Designing a minibinder for the C2 domain of phospholipase C delta-3

One tyrosine of the target stands out at this site: in the starting model, the binder's strand and both of its helices gather around it. The target is the C2 domain of human 1-phosphatidylinositol 4,5-bisphosphate phosphodiesterase delta-3, and its partner is a 63-residue minibinder. Nothing here has been measured, and every structure and effect comes from computational prediction.

Target sequence: RQPDSTFDPEYPGPPRTTLSIQVLTAQQLPKLNAEKPHSIVDPLVRIEIHGVPADCARQETDYVLNNGFNPRWGQTLQFQLRAPELALVRFVVEDYDATSPNDFVGQFTLPLSSLKQGYRHIHLLS

Starting binder: QSVYLFPFPPGGGERSLMAAVYNDDDPEKRRATIYADLKQMPPEARAIALEAARDEGFDFPDL

The predicted pose of the binder on its target:
């Protein structure tokens, strides 16, 4: 039996890596809408893992009050991954609201295999 | 729509997020990765990254 000839996403084995992402800072986040021209975002970052079912997860930072220009979080989020070679990592920035759903600000998604270790600059898409 | 990752440039550009990514449990390898990135950074970005590294327990007095 070849160990690599079949892979079952329902039985991926034990965790093989710890993905650690320290969310540092952002620059010049886009304005959300013209209907609230005096409003400044309260941004947070959500990181989602999409992969085998056991690896799917999401975690988020605390929000930063009233700063869309250069917010700084410094917070580290960790994920235990069983099949890191199949994982996609999604970075989402949202505007926090205590009484309504957060508003979308921007996102970027890429395979974990494409995300090199170290300090990385991620350009957010609409 | 073309999107790519690159080292942290001066000014960072609009709509940008900076993160430090590690998927290795070996602290010596993590430190070496951080050091290599720091050496290639412009001074402005390096100052931010050095502060973040100290928060995670890594100090680089040579930089």
């Amino acid at each position: 039996r070849q160990p690599d000839s079949t892979f079952d996403p329902e039985y991926p084995g034990p965790p093989r890596t710890t993905l650690s992402i320290q969310v540092l800072t952002a620059q010049q986040l886009p304005k959300l809408n013209a209907e609230k021209p005096h409003s400044i975002v309260d941004p947070l970052v959500r990181i989602e893992i999409h992969g085998v079912p056991a690896d799917c997860a999401r975690q988020e930072t605390d929000y930063v009050l009233n700063n869309g220009f250069n917010p700084r979080w410094g917070q580290t989020l960790q994920f235990q991954l069983r099949a890191p070679e199949l994982a996609l990592v999604r970075f989402v920035v949202e505007d926090y609201d205590a009484t309504s759903p957060n508003d979308f600000v921007g996102q970027f998604t890429l395979p974990l295999s494409s995300l090199k270790q170290g300090y990385r600059h991620i350009h957010l898409l609409s | 729509q073309s999107v790519y990752l690159f080292p942290f440039p001066p000014g960072g550009g609009e709509r940008s997020l900076m993160a430090a990514v590690y998927n290795d449990d070996d602290p010596e390898k993590r430190r070496a990765t951080i050091y290599a990135d720091l050496k290639q950074m412009p001074p402005e970005a390096r100052a931010i990254a050095l502060e973040a590294a100290r928060d995670e327990g890594f100090d680089f007095p040579d930089l």

Each design makes replacements in the template, the best binder so far, and is compared with it. The starting binder is the first template.

1. What happens with R15->F in the binder's strand and E56->D in its second helix? Prediction: The effect is negative. In the template, R15 pairs its backbone with target Q27, Q28 and L124 and rests against P30, while E56 lies against target Q22 and hydrogen-bonds to T76. The design cannot be placed reliably on the target, so its contacts are unknown, and neither replacement can be singled out.

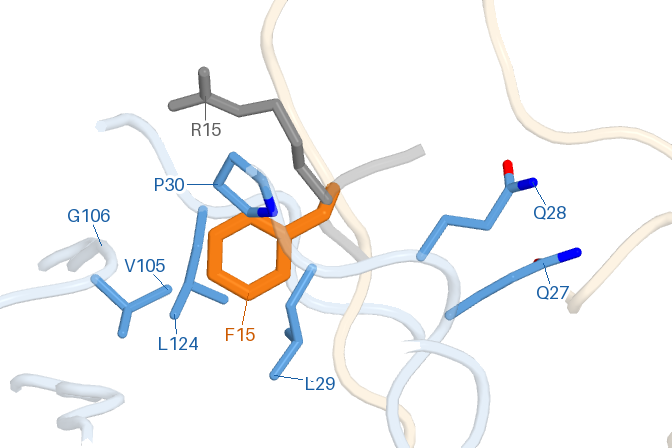
Binder R15->F near target Q27, Q28, P30 and L124, with the old side chain gray, the new one orange and target residues blue. In every panel, a dashed line is a polar contact in that particular model; the discussion ignores those that don't recur across predictions.

2. How does the binder respond to L17->N in its strand? Prediction: The replacement is expected to reduce affinity sharply. The leucine nestles against target V45, F91 and I122 and pairs its backbone with I122. No dependable arrangement emerges with asparagine, probably because a polar amide is a poor match for these hydrophobic neighbors.

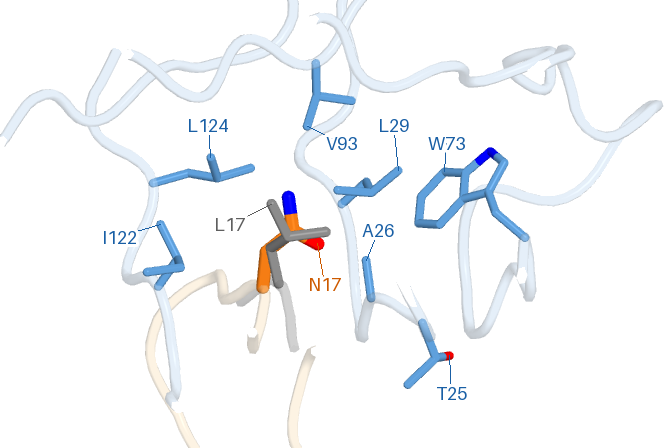
Binder L17->N among target W73, V93, I122 and L124.

3. What does Y22->I do at the end of the binder's strand? Prediction: It destabilizes the modelled complex. The tyrosine shares backbone hydrogen bonding with target S20. Isoleucine could in principle do the same, but the design's placement is uncertain, and the contacts do not explain the loss.

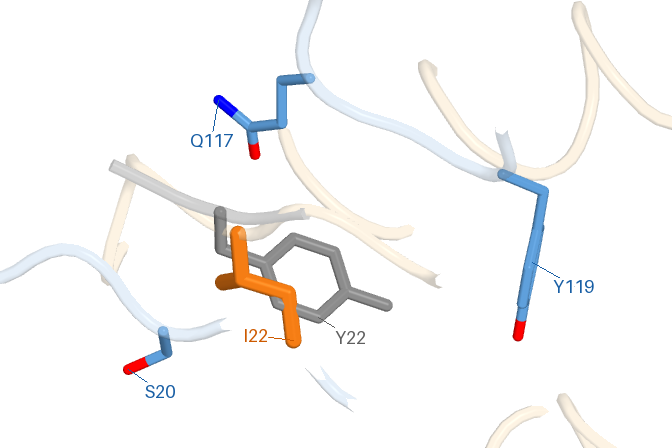
Binder Y22->I beside target S20, Q117 and Y119.

4. What if the binder takes Q1->A at its tip and R30->Q in its first helix? Prediction: Together they are expected to reduce affinity. Q1 leans on target L125, and R30 only grazes target S20. One replacement shortens a side chain and the other removes a charge, but without a trustworthy model of the new complex the cause stays open.

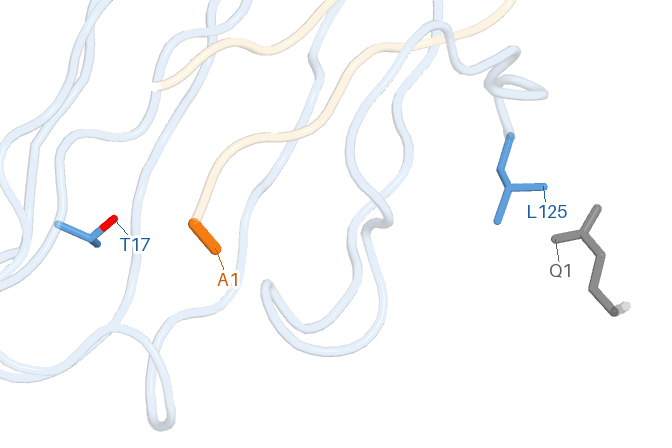
Binder Q1->A laid onto the template's pose, with target T17 and L125.

5. How do A19->L in the binder's strand and L38->K in its first helix fare? Prediction: The effect is strongly negative. A19 pairs its backbone with target R120, and L38 lightly brushes target Y119. The design has no well-defined position on the target. Leucine may fit poorly, or the new charge may disturb the helix's packing, and this pair cannot separate the two.

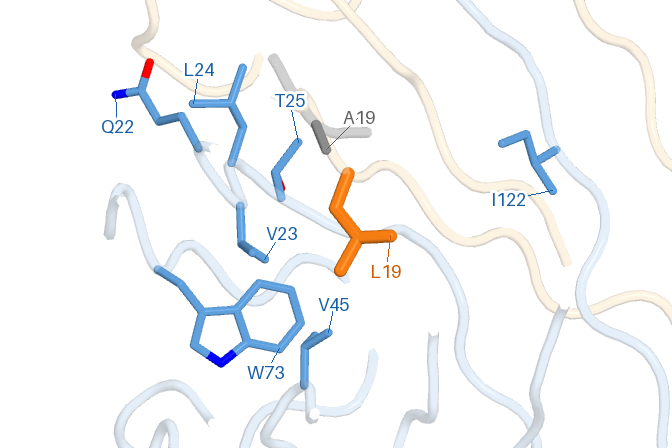
Binder A19->L near target V23, V45, W73 and I122.

6. What about A19->F alone in the binder's strand? Prediction: It is expected to enhance affinity. Where alanine offers only backbone pairing with target R120, phenylalanine keeps that pairing and reaches target I21, F91, L115, R120, H121 and I122. The ring appears to fill a largely hydrophobic space that a methyl group leaves empty. Elsewhere, binder V3 meets target I122 and binder D37 meets target Y119, while binder V21 loses target I21. This design becomes the template.

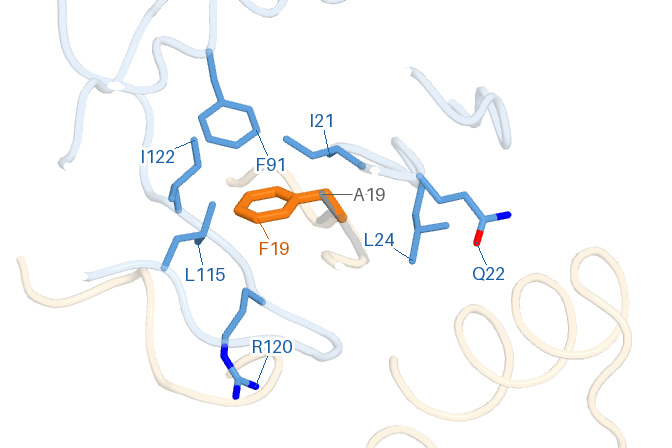
Binder A19->F among target I21, F91, L115, R120 and I122.

7. What follows from L17->H and F19->L, both in the binder's strand? Prediction: The pair greatly destabilizes the modelled complex. In the template, L17 touches target V45, W73, F91 and I122, and F19 shares the same hydrophobic patch. The new contacts cannot be read with confidence. Adding a polar ring while removing a nonpolar one plausibly weakens this core, though each replacement's share is unknown.

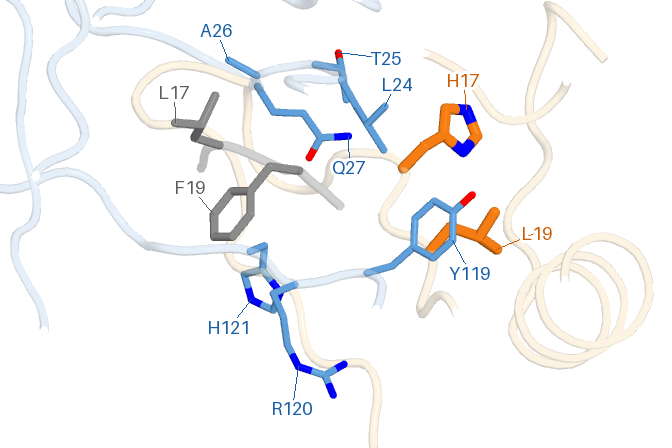
Binder L17->H and F19->L laid onto the template's pose, with target L24, T25, Y119 and H121.

8. What comes of F8->N in the binder's opening loop with V21->F in its strand? Prediction: The effect is positive. V21 lies against target L115, whereas F21 also reaches target L19, I21, L112, K116 and Q117, still pairing its backbone with G118. Binder position 8 gives up target Q27 and only skims H123, and binder P7 gains target H121. Fuller hydrophobic packing by F21 is a likely contributor, but it is not tested alone. Both replacements enter the template.

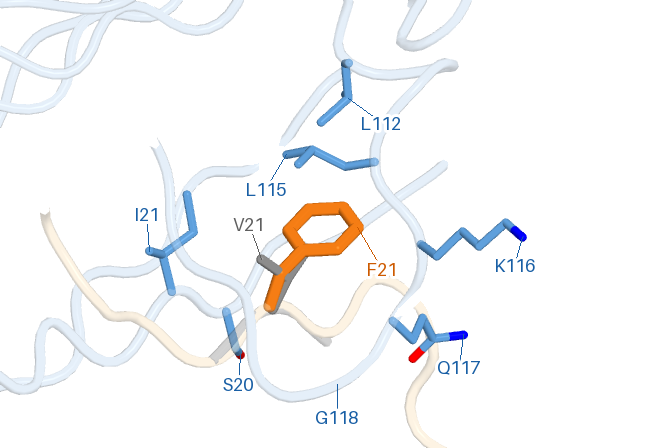
Binder V21->F among target I21, L112, L115, K116 and Q117.

9. How does the binder do with R15->A in its strand and E56->D in its second helix? Prediction: The pair is expected to reduce affinity greatly. A15 keeps the backbone pairing with target L124 and touches L29, but lacks arginine's contact with target P30 and its side-chain hydrogen bonds to the V105 and L124 backbones. D56 retains target Q22 and T76. Binder D37 also loses its salt bridge to target R120. The contacts point toward the missing arginine, although E56->D accompanies both replacements of R15 and cannot be cleared.

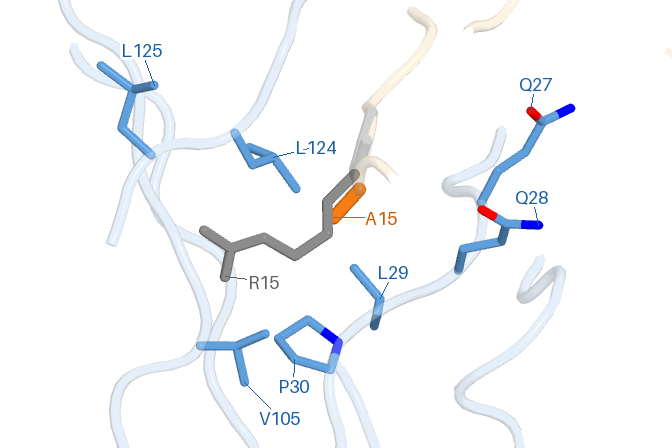
Binder R15->A near target L29, P30, V105 and L124.

10. What do T33->A and I34->L do in the binder's first helix? Prediction: They stabilize the modelled complex. A33 stays against target Q117, and L34 adds target G118 to the existing contact with Y119. Binder L38 now settles against target Y119, and the backbone of binder D24 bonds to target Q117, though a few other contacts lapse. The helix may seat more snugly, through either replacement or both. The template takes up both.

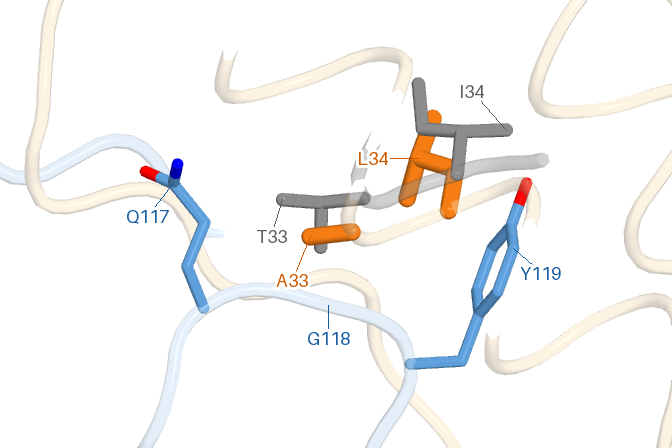
Binder T33->A and I34->L beside target Q117, G118 and Y119.

11. What if neighboring positions in the binder's strand receive L17->I and M18->F? Prediction: The effect is heavily negative. L17 sits in the target's hydrophobic patch around F91, while M18 lies against target L24, T25 and Y119. Neighbors in a strand point opposite ways, so both faces change shape at once. That may spoil the fit, but the complex is too uncertain to show how.

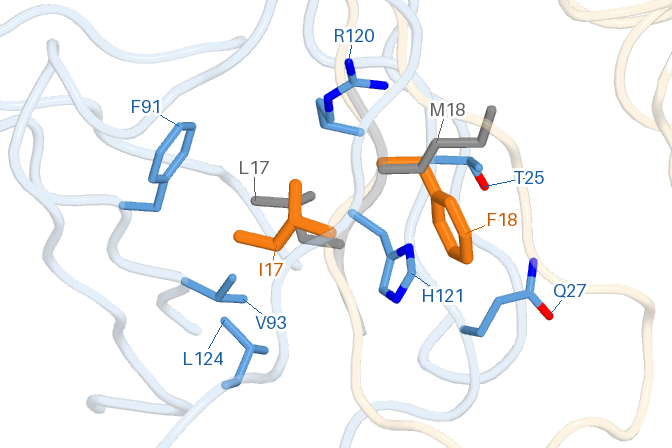
Binder L17->I and M18->F near target T25, F91, V93 and H121.

12. What is the effect of N23->W in the loop after the binder's strand? Prediction: It strongly destabilizes the modelled complex. Tryptophan keeps the backbone hydrogen bond to target Q117 and adds packing against T17 and Q117. However, binder L17, Y22 and L34 lose target W73, Q117 and G118, respectively. The bulky ring may gain its own contacts at the cost of the wider fit.

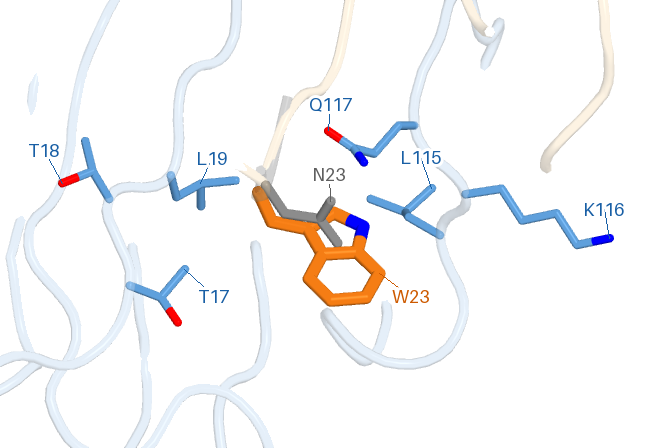
Binder N23->W near target T17, L19 and Q117.

13. And if the binder carries M18->F together with N23->W? Prediction: The effect is negative, though less so than with tryptophan alone. F18 preserves the backbone pairing with target L24 and T25, but its side chain trades target L24 and Y119 for Q27 and H121. W23 again meets target T17 and Q117, and binder A52 loses target L24. These contacts do not explain the milder penalty, which cautions against calling F18 harmful in itself.

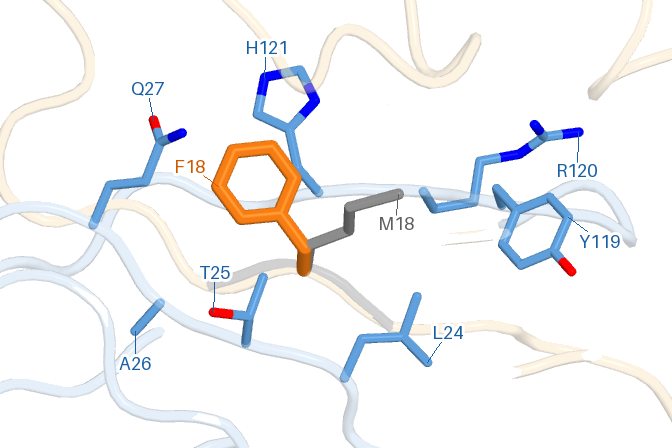
Binder M18->F near target L24, T25, Q27, Y119 and H121.

14. What does D25->E do in the loop after the binder's strand? Prediction: It is expected to reduce affinity by a wide margin. Either acid makes only glancing contact with target T18. Nearby, binder N23 gains a hydrogen bond to target Q117 as the backbone of binder D24 loses one. So small a rearrangement does not account for so large an effect.

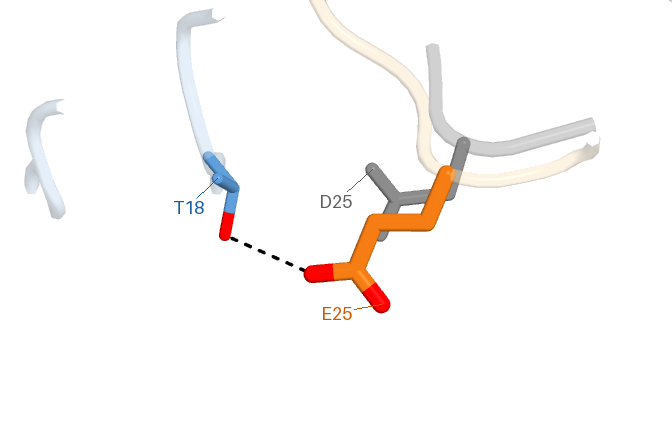
Binder D25->E beside target T18.

15. How do the binder loop replacements L5->D and N23->S turn out? Prediction: They markedly destabilize the modelled complex. L5 brushes target Y119, R120 and H121, and D5 brushes only H121. S23 bonds to target Q117 through its side chain instead of its backbone, and the backbone of binder D24 switches from target Q117 to T18. Either the rearranged loop or the new charge could be responsible for this large loss.

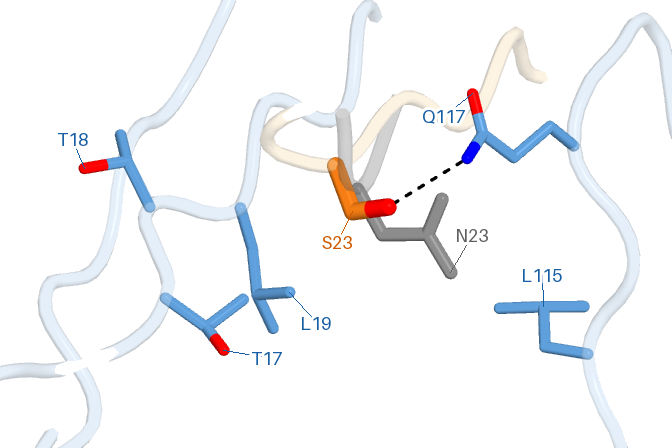
Binder N23->S near target T17, T18 and Q117.

16. What happens with F19->I in the middle of the binder's strand? Prediction: The effect is strongly negative. Isoleucine still contacts target I21, F91, R120 and I122 but no longer reaches L115. Binder L17 also loses target W73 and I122, and binder M18 loses target Y119. Hydrophobicity alone seems insufficient here, and the ring's length and flat shape probably help seat its neighbors too.

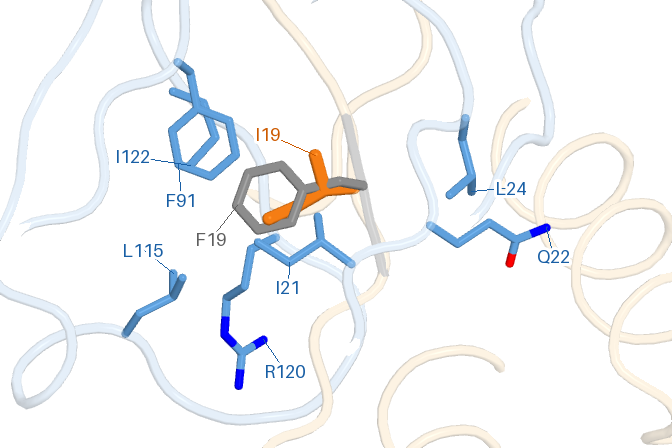
Binder F19->I among target I21, F91, L115 and I122.

17. What results from V3->P in the binder's opening loop and L17->I in its strand? Prediction: Expected affinity is essentially unchanged, and the template stays. V3 has only faint contacts, around target L110 and I122, and proline has no lasting ones. I17 keeps target I122 and L124 and exchanges V45, W73 and F91 for V93. In this combination at least, binder position 17 seems to tolerate another aliphatic side chain.

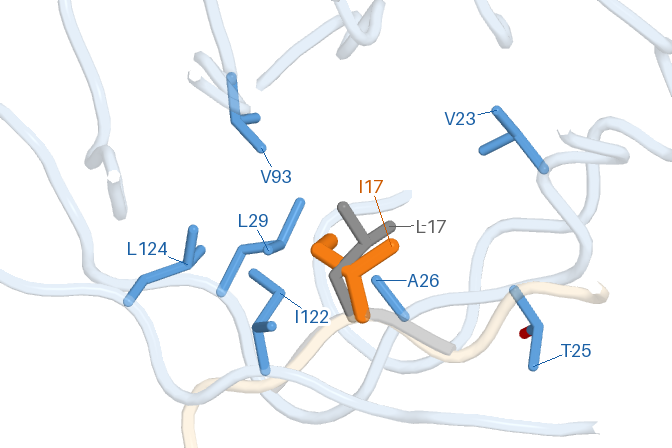
Binder L17->I near target V93, I122 and L124.

18. What about G13->D in the binder's opening loop with F19->A in its strand? Prediction: The pair is expected to reduce affinity severely. G13 grazes target Q27 and Q28, while D13 finds no stable partner. A19 keeps its backbone pairing with target R120 but loses all of the ring's packing. That loss is the likely cause, given design 6, though replacing a flexible glycine may add to it.

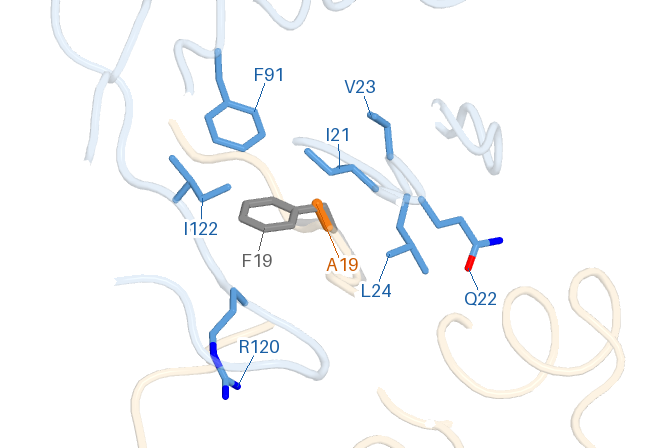
Binder F19->A among target I21, F91, R120 and I122.

The best binder overall is design 10, which carries F8->N, A19->F, V21->F, T33->A and I34->L. Together these replacements are predicted to stabilize the complex greatly relative to the start, and the interface is modelled with confidence.

Final binder: QSVYLFPNPPGGGERSLMFAFYNDDDPEKRRAALYADLKQMPPEARAIALEAARDEGFDFPDL

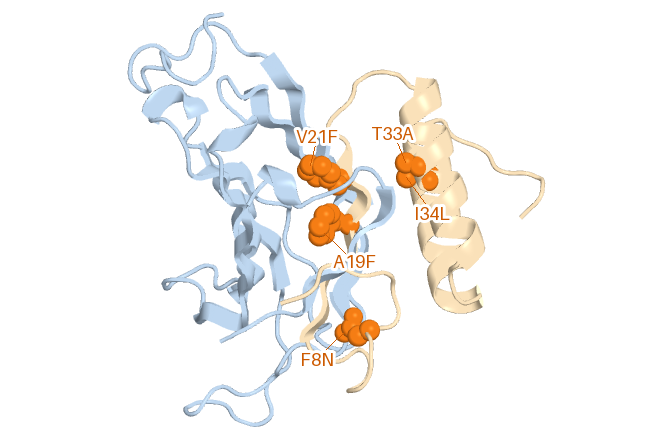
The whole final complex, with the target pale blue, the binder pale orange and side chains that differ from the start as orange spheres.

What does this target want from a binder? The predictions favor a strand, binder positions 15 to 22, whose backbone pairs with target S20 to Q28 along one edge and target G118 to L124 along the other. Its alternating side chains fill a hydrophobic patch: leucine or perhaps isoleucine at 17 by target I122, phenylalanine at 19 by target F91, and phenylalanine at 21 by target L112 and L115. The evidence is firmest for binder F19, since F21 arrives together with N8.

Around the strand, the favored binder covers target Y119 with nonpolar M18, L34, L38 and M41. It keeps arginine at 15 and acidic D37 and E51, which form salt bridges with target R120 and R72, respectively. The predictions disfavor a polar side chain at binder position 17, a smaller aliphatic one at 19, isoleucine at 22, tryptophan at 23 and glutamate at 25.